A phenylalanine on a target loop lies against both strands of the starting binder, between an exposed strand edge and the rest of a largely nonpolar site. The target is an HK97 gp10 family phage protein from Paracoccus, and the binder is a 65-residue minibinder with two strands and a helix.

Target sequence: MVNGIPEVQAMFRRKAAKVAAAAKAQARVGGEQVASAMRYLAPREDGALIRSIRVEDASSVTTSRGERGFLGVVVKAGDETTIVTNESGGRFQNAKLQEHGTKNMPASPYFNPAWRANRTRVRSAITRAVRKAWVSG

Starting binder sequence: EDEDELGFEVVIAPRPSEDPDEDTNELEIGVRPRAPKGMSEDELEAYRVFEAAYLAAVEAASEDD

Backbone model:
Amino acid sequence: MVNGIPEVQAMFRRKAAKVAAAAKAQARVGGEQVASAMRYLAPREDGALIRSIRVEDASSVTTSRGERGFLGVVVKAGDETTIVTNESGGRFQNAKLQEHGTKNMPASPYFNPAWRANRTRVRSAITRAVRKAWVSG
Amino acid sequence: EDEDELGFEVVIAPRPSEDPDEDTNELEIGVRPRAPKGMSEDELEAYRVFEAAYLAAVEAASEDD
Repeated sequence: MVNGIPEVQAMFRRKAAKVAAAAKAQARVGGEQVASAMRYLAPREDGALIRSIRVEDASSVTTSRGERGFLGVVVKAGDETTIVTNESGGRFQNAKLQEHGTKNMPASPYFNPAWRANRTRVRSAITRAVRKAWVSG
Repeated sequence: EDEDELGFEVVIAPRPSEDPDEDTNELEIGVRPRAPKGMSEDELEAYRVFEAAYLAAVEAASEDD
């Protein structure tokens, strides 16, 4: 830790703010691209599923895996309106059922194909944005 | 290659599920800090000042929920 040099600390705070802003902005762009692909791939007749696909800001000082400092977005599919109930009273998330299918319903994958097809492009865009913010800051 | 020189790791992965046979319907897209390899002690100290400032920004974003 570089303590006792206020000008250096101020410089790093400005860099950190710029990098954080760039990472968040570009992660949202990538998230919206993936969400659009999910909506395109989701079954047309399933309007509730399509409407449930959204991008939410996400940040965590400690992740669920104990990792630190995540900043970005989460692309989500499924919500309360997409829960279905069988005759036995079992509650199931249709967003998962559509992805993987059941013994009585073939799979209609939309979630995994969408991000896998866009993964490299999204990663590259985030890397470029972060590097630009770091060197310019 | 280029990521090895950054002070960040790009994350694009589904959040883990308690059931390992099921994917979650939540995809994380973002970054987290990762110190570059081969830094001197002085360089690591400077990186930690940056990391502390970055984590403060993450904490502020978490509180806006």

The binder's second strand pairs with the target backbone from Leu71 to Ala77, while its helix rests near target Phe12 and Trp134. Every structure and binding effect described here is computed, not measured. Each round mutates the parent sequence, the best binder so far, and only an improvement is carried forward. Mutated residues belong to the binder, and the partners they contact belong to the target.

Round 1 changes Pro14 to Arg and Leu27 to Val, and predicted binding is about the same. Arg14 trades packing on target Trp115 for a hydrogen bond to Asn112, close to the like charge of Arg116. Val27 preserves the strand pairing and still touches Phe111 and Trp115.

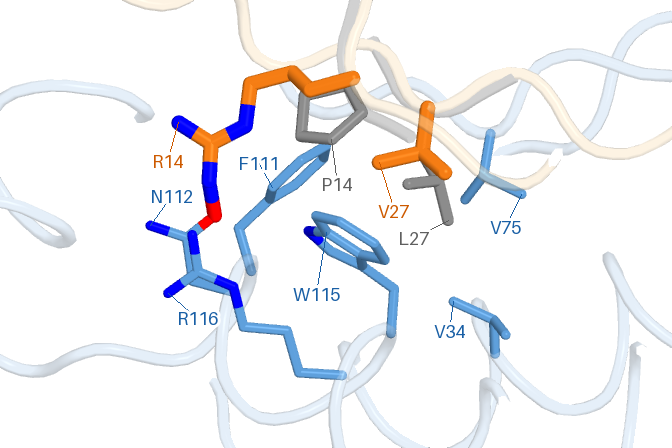
Leu27 to Val and Pro14 to Arg near target Phe111 and Trp115, with old side chains gray, new ones orange and target residues blue. Only one of the repeated predictions is pictured each time, with dashes for its possible hydrogen bonds; the text goes by what most predictions agree on, which may be fewer bonds.

Round 2, Asn25 to Leu with Glu45 to Ala, is predicted to improve binding. On the second strand, Leu25 keeps the backbone hydrogen bond to target Ala77 and lies against Lys96, Glu99 and Phe111. Leucine plausibly suits the aromatic ring and the hydrocarbon stems of the charged residues. Position 45 makes no lasting contact either way. Both mutations enter the parent sequence.

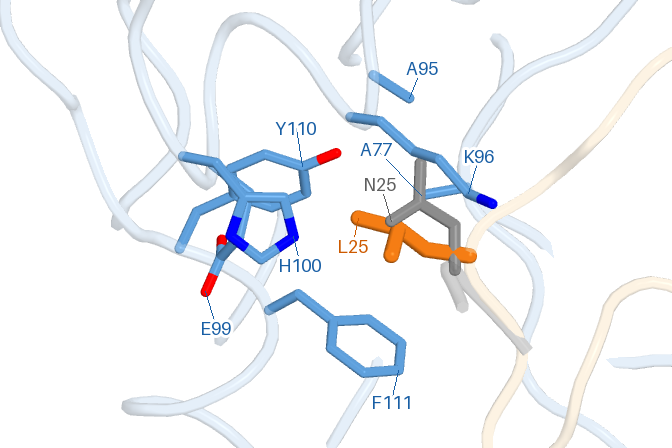
Asn25 to Leu near target Lys96, Glu99 and Phe111.

With Val10 to Tyr and Val58 to Asn, round 3 is expected to give a weaker binder. Tyr10 reaches further along a target helix, while Asn58 leaves Val61 and hydrogen bonds to the Phe70 backbone. Burying a polar amide may be costly, though binder Glu22 also loses its salt bridge to Arg54.

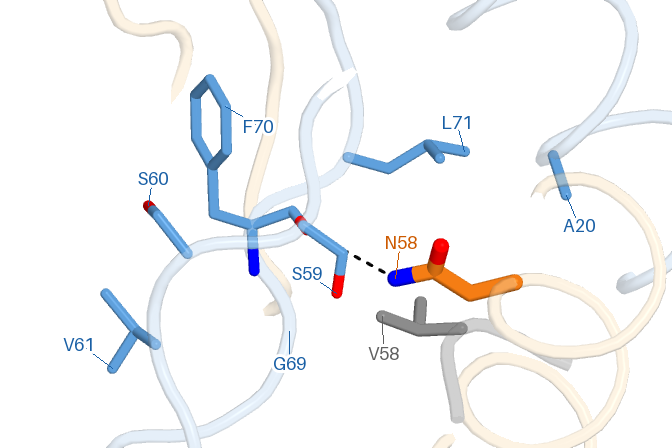
Val58 to Asn near target Val61, Phe70 and Leu71.

In round 4, Phe8 to Leu and Glu59 to His leave predicted binding essentially unchanged. The smaller Leu8, on the first strand, only grazes target Val19, and His59 rests on Val61 as the glutamate does.

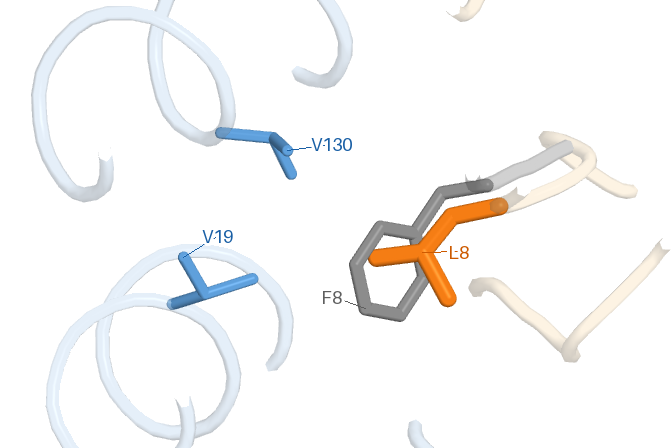
Phe8 to Leu near target Val19 and Val130.

Round 5 pairs Arg32 to Met with Glu59 to Asp and is computed to be roughly neutral. Met32 settles against target loop residues Arg68 and Phe70, which the arginine only brushes, and Asp59 stays on Val61. The closer fit brings no evident benefit.

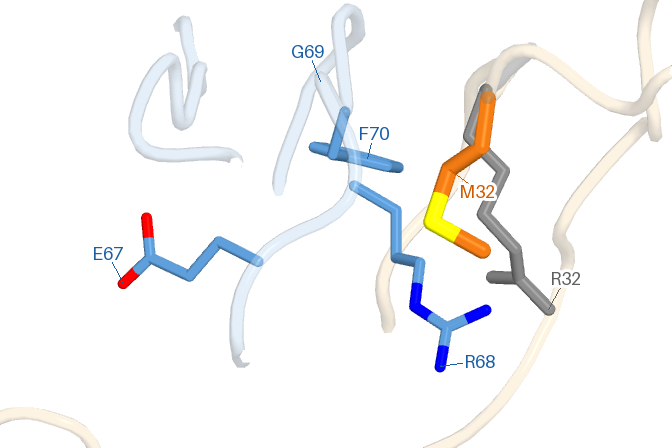
Arg32 to Met near target Arg68 and Phe70.

Round 6 changes Gly30 to Met and Phe50 to Trp, and predicted binding is weaker. Met30 adds packing on target Phe70 and Leu71, but binder Val11 and Glu28 lose Phe70, suggesting crowding. On the helix, Trp50 retains Trp134 while giving up Phe12, Lys15 and Ala16. Either enlargement could be responsible.

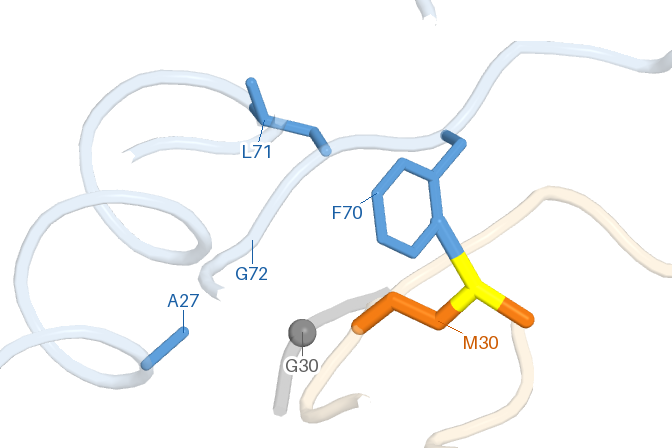
Gly30 to Met near target Phe70 and Leu71.

Glu26 to Lys and Leu27 to Ala, in round 7, are predicted to impair binding. Lys26 places a positive charge beside target Lys76, and Ala27 no longer reaches Trp115. The backbone bond to Val75 survives, so repulsion and lost side-chain packing are the likely costs.

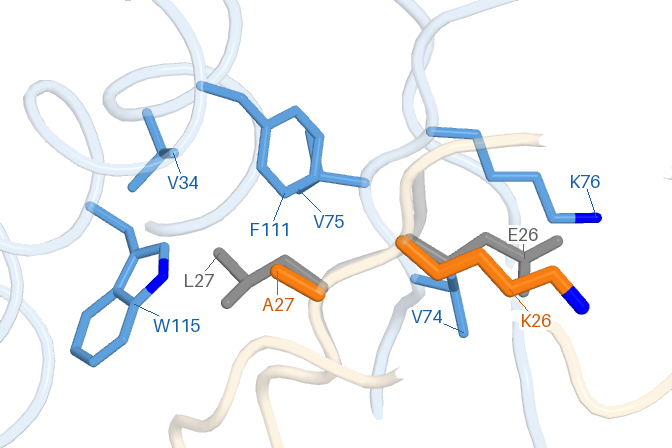
Leu27 to Ala and Glu26 to Lys near target Lys76, Phe111 and Trp115.

Round 8, Glu3 to Asp with Pro14 to Ile, makes little difference to predicted binding. Position 3 remains at the fringe of the interface, and Ile14 adds target Phe111 to the existing Trp115 contact without apparent gain.

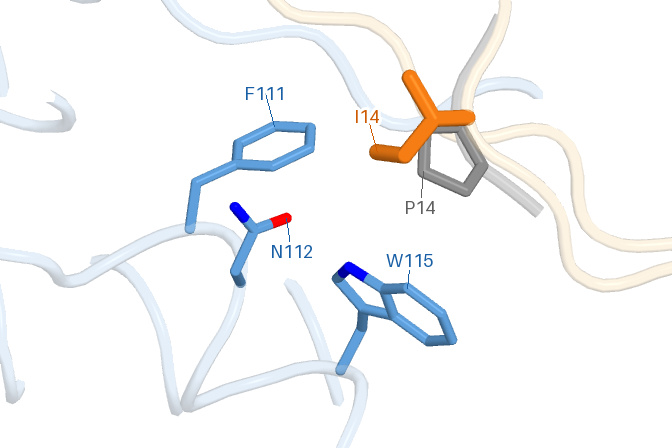
Pro14 to Ile near target Phe111 and Trp115.

Round 9 introduces Gly7 to Trp and Asp65 to Gln, which are predicted to boost binding. Where the loop glycine has no lasting contact, Trp7 lies against target Phe12 and Trp134. Covering these aromatic rings with a broad indole is a likely source of the gain, although Gln65 also brushes Asp57 and Ser59, and binder Glu51 gains a salt bridge to Arg68. Both mutations are kept.

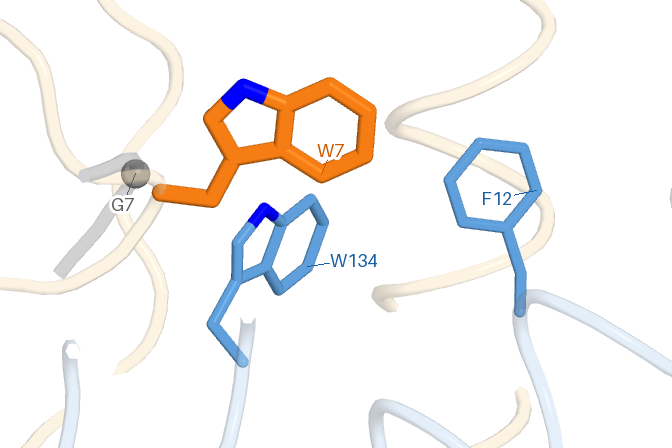
Gly7 to Trp near target Phe12 and Trp134.

After Thr24 to Ile and Asp42 to Trp in round 10, predicted binding holds roughly steady. The loop residue Ile24 exchanges target Ala77 for Lys76 while keeping Gly78. Trp42 finds no stable partner, so its large ring presumably adds little.

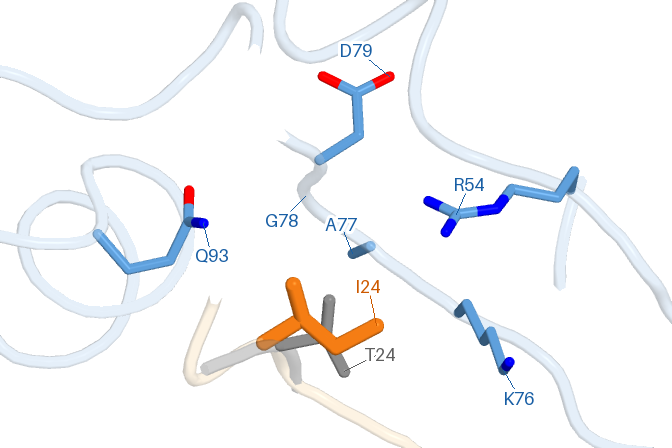
Thr24 to Ile near target Lys76, Ala77 and Gly78.

Round 11, Ala46 to Gly with Ser62 to Ala, is computed to be favorable. Gly46 largely withdraws from target Phe12, and Ala62 loses the side-chain hydrogen bond to Ser59 but keeps the backbone one. These losses do not explain the gain. Binder Phe50 and Tyr54 both acquire contact with Val19, however, so smaller side chains may let the helix settle differently. Both mutations join the parent sequence.

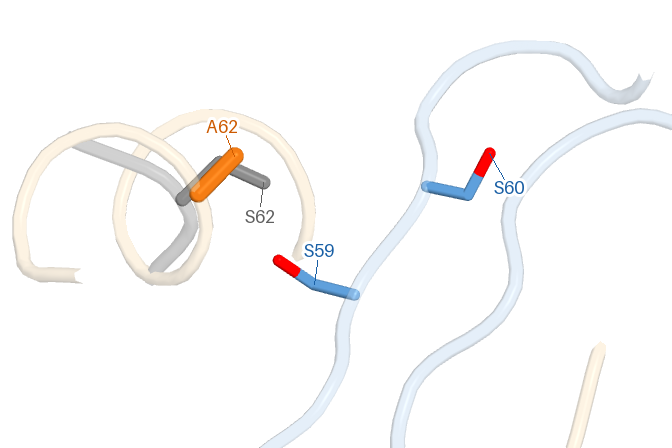
Ser62 to Ala near target Ser59 and Ser60.

In round 12, Val49 to Ser and Ala62 to Gln are predicted to diminish binding. Val49 touches target Gln9, Phe12 and Arg13, whereas serine reaches only Phe12. Gln62 hydrogen bonds to the Ser59 backbone, but the added bulk there, or the thinner packing at 49, may unsettle the helix.

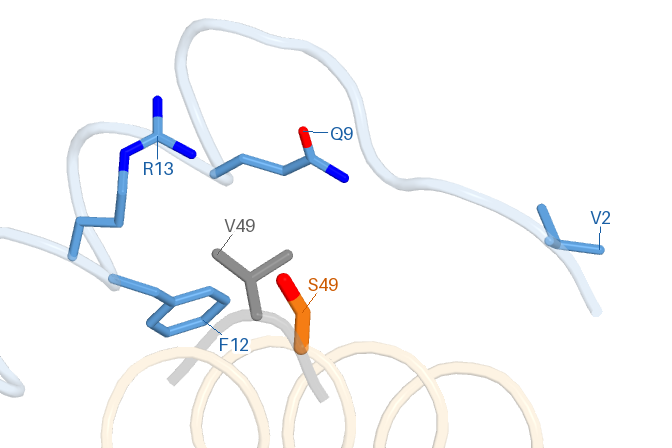
Val49 to Ser near target Gln9, Phe12 and Arg13.

Round 13 changes Glu51 to Trp and Tyr54 to Leu, and predicted binding is much weaker. Trp51 forfeits the salt bridge to target Arg68 and makes no lasting contact in its place. Leu54 still touches Val19, Ala20 and Leu71 and adds Ala16. The lost charge pair is therefore a suspect, but its cost cannot be separated from that of the lost tyrosine ring.

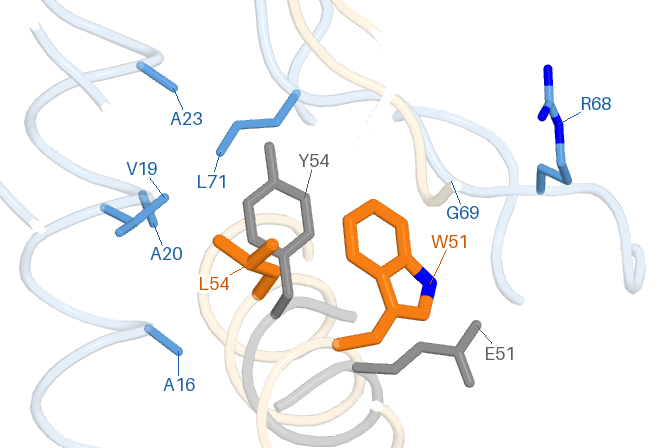
Tyr54 to Leu and Glu51 to Trp near target Val19, Arg68 and Leu71.

Arg32 to Lys and Phe50 to His, in round 14, are computed to be unfavorable. Lys32 retains the charge but not the salt bridge to target Glu67. The more polar His50 gains Phe12 while losing Lys15 and Val19, and probably suits this nonpolar patch less well.

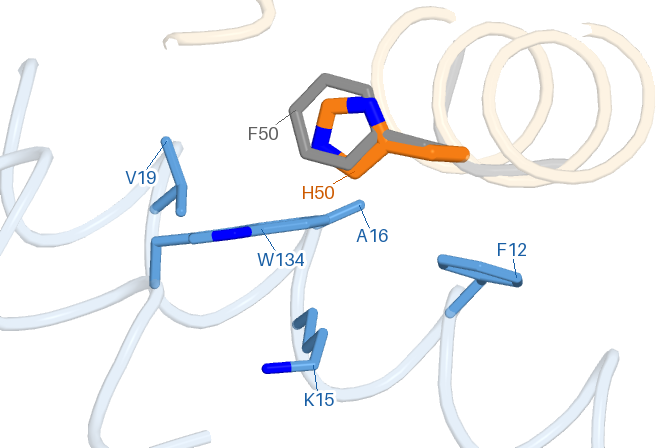
Phe50 to His near target Phe12, Val19 and Trp134.

Round 15 combines Leu6 to Phe with Ile29 to Gln, with no clear change in predicted binding. Phe6 adds contact with target Trp134, while Gln29 loses Ala27 but maintains backbone pairing with Val73. The effects may cancel, or both may be small.

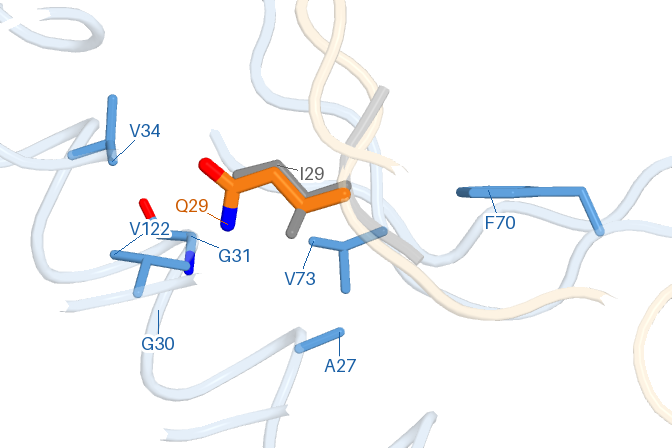
Ile29 to Gln near target Ala27 and Val73.

The round 16 variant, with Tyr54 to Val and Val58 to Phe, is expected to be a weaker binder. Val54 touches only target Ala16, apparently too short to span Val19, Ala20 and Leu71. Phe58 reaches Leu71 but gives up Ser60, Val61 and Gly69, so both helix positions lose established packing.

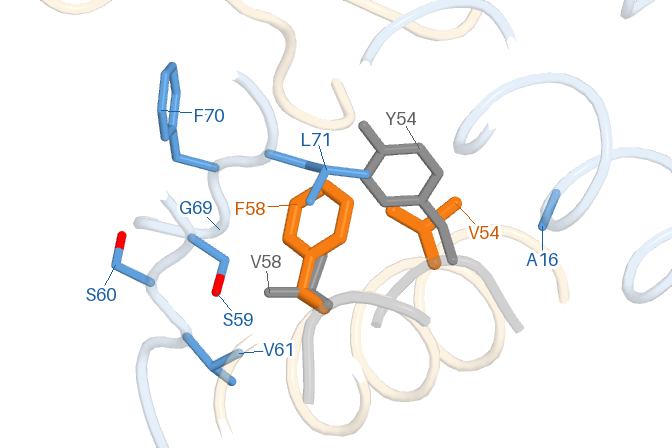
Val58 to Phe and Tyr54 to Val near target Ala16, Val61 and Leu71.

Round 17 makes Glu26 to Trp and Tyr54 to Ile, a pair predicted to impair binding. Trp26 still lies on target Val74 and Lys76, but offers the lysine no opposite charge. Ile54 keeps Leu71 and adds Ala16 while losing Val19 and Ala20, suggesting that a branched chain replaces the ring poorly.

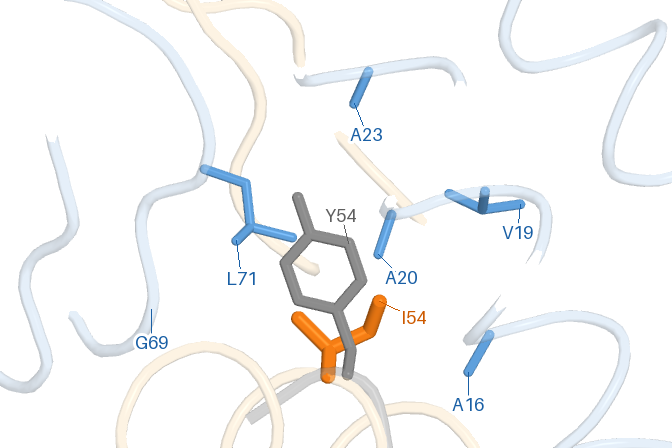
Tyr54 to Ile near target Ala16, Val19 and Leu71.

With Tyr54 to Val and Gln65 to Ser in round 18, predicted binding is weaker. Val54 again reaches only target Ala16. At the binder's end, Ser65 loses the glutamine's packing on Ala58 and its hydrogen bonding to Ser59. Either shortening could account for the result.

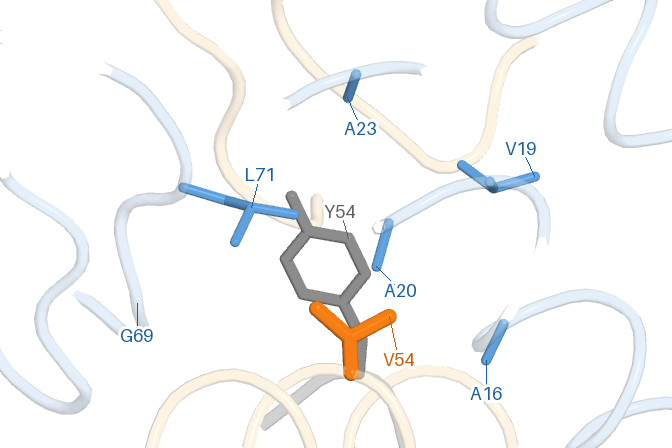
Tyr54 to Val near target Ala16, Val19 and Ala20.

Round 19, Val31 to Gly with Ala53 to Gln, is computed to be about neutral. Gly31 loses target Ala23 but preserves backbone pairing with Leu71. Binder Phe8 now reaches Ala23, perhaps filling the vacancy, and Gln53 adds Ala16 to its Arg13 contact.

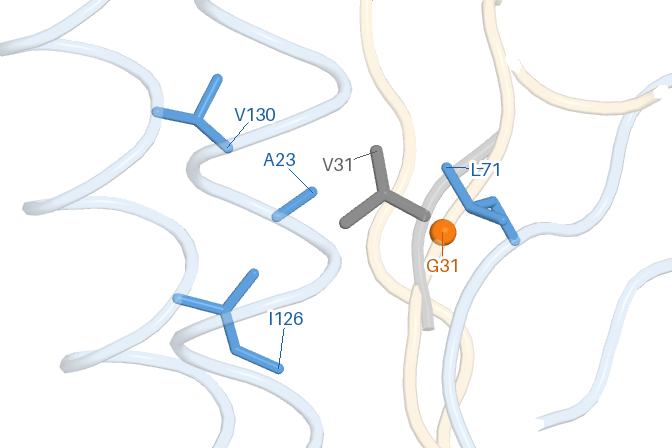
Val31 to Gly near target Ala23 and Leu71.

The best design is the parent sequence established in round 11, and its predicted binding is much stronger than that of the starting binder, with a confidently modelled interface. It carries Gly7 to Trp, Asn25 to Leu, Glu45 to Ala, Ala46 to Gly, Ser62 to Ala and Asp65 to Gln.

Final binder sequence: EDEDELWFEVVIAPRPSEDPDEDTLELEIGVRPRAPKGMSEDELAGYRVFEAAYLAAVEAAAEDQ

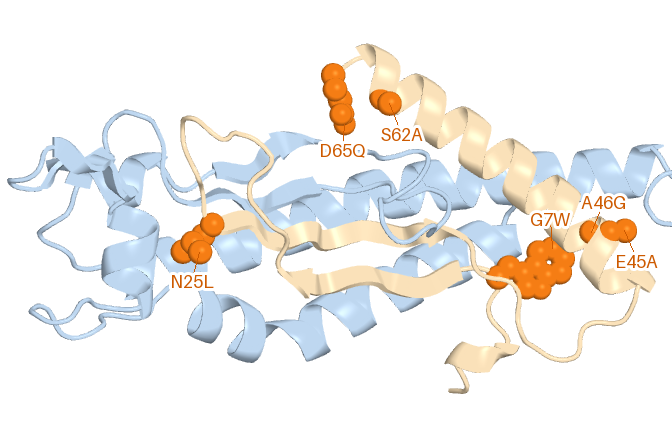
The final complex, with the target pale blue, the binder pale orange and side chains that differ from the start as orange spheres.

Against this target, the predictions favor a binder strand paired along target Leu71 to Ala77, with nonpolar side chains at binder positions 25 and 27 that together cover target Phe111 and Trp115. They also favor a large aromatic at position 7, against target Phe12 and Trp134. On the binder helix, the preferred pattern is aromatic Phe50 and Tyr54, compact nonpolar Val49 and Val58, and small residues at 46 and 62. Around this core, binder Arg32 and Glu51 complement the charges of target Glu67 and Arg68, and binder Gln65 is long enough to hydrogen bond with target Ser59.

The predictions disfavor variants that replace the ring at binder position 54 with an aliphatic chain, put polar residues at 49, 50 or 58, add bulk at 30, 50 or 58, break those charge pairs, or set a positive charge beside target Lys76. Because every mutation is tested with a partner, each of these preferences remains an inference.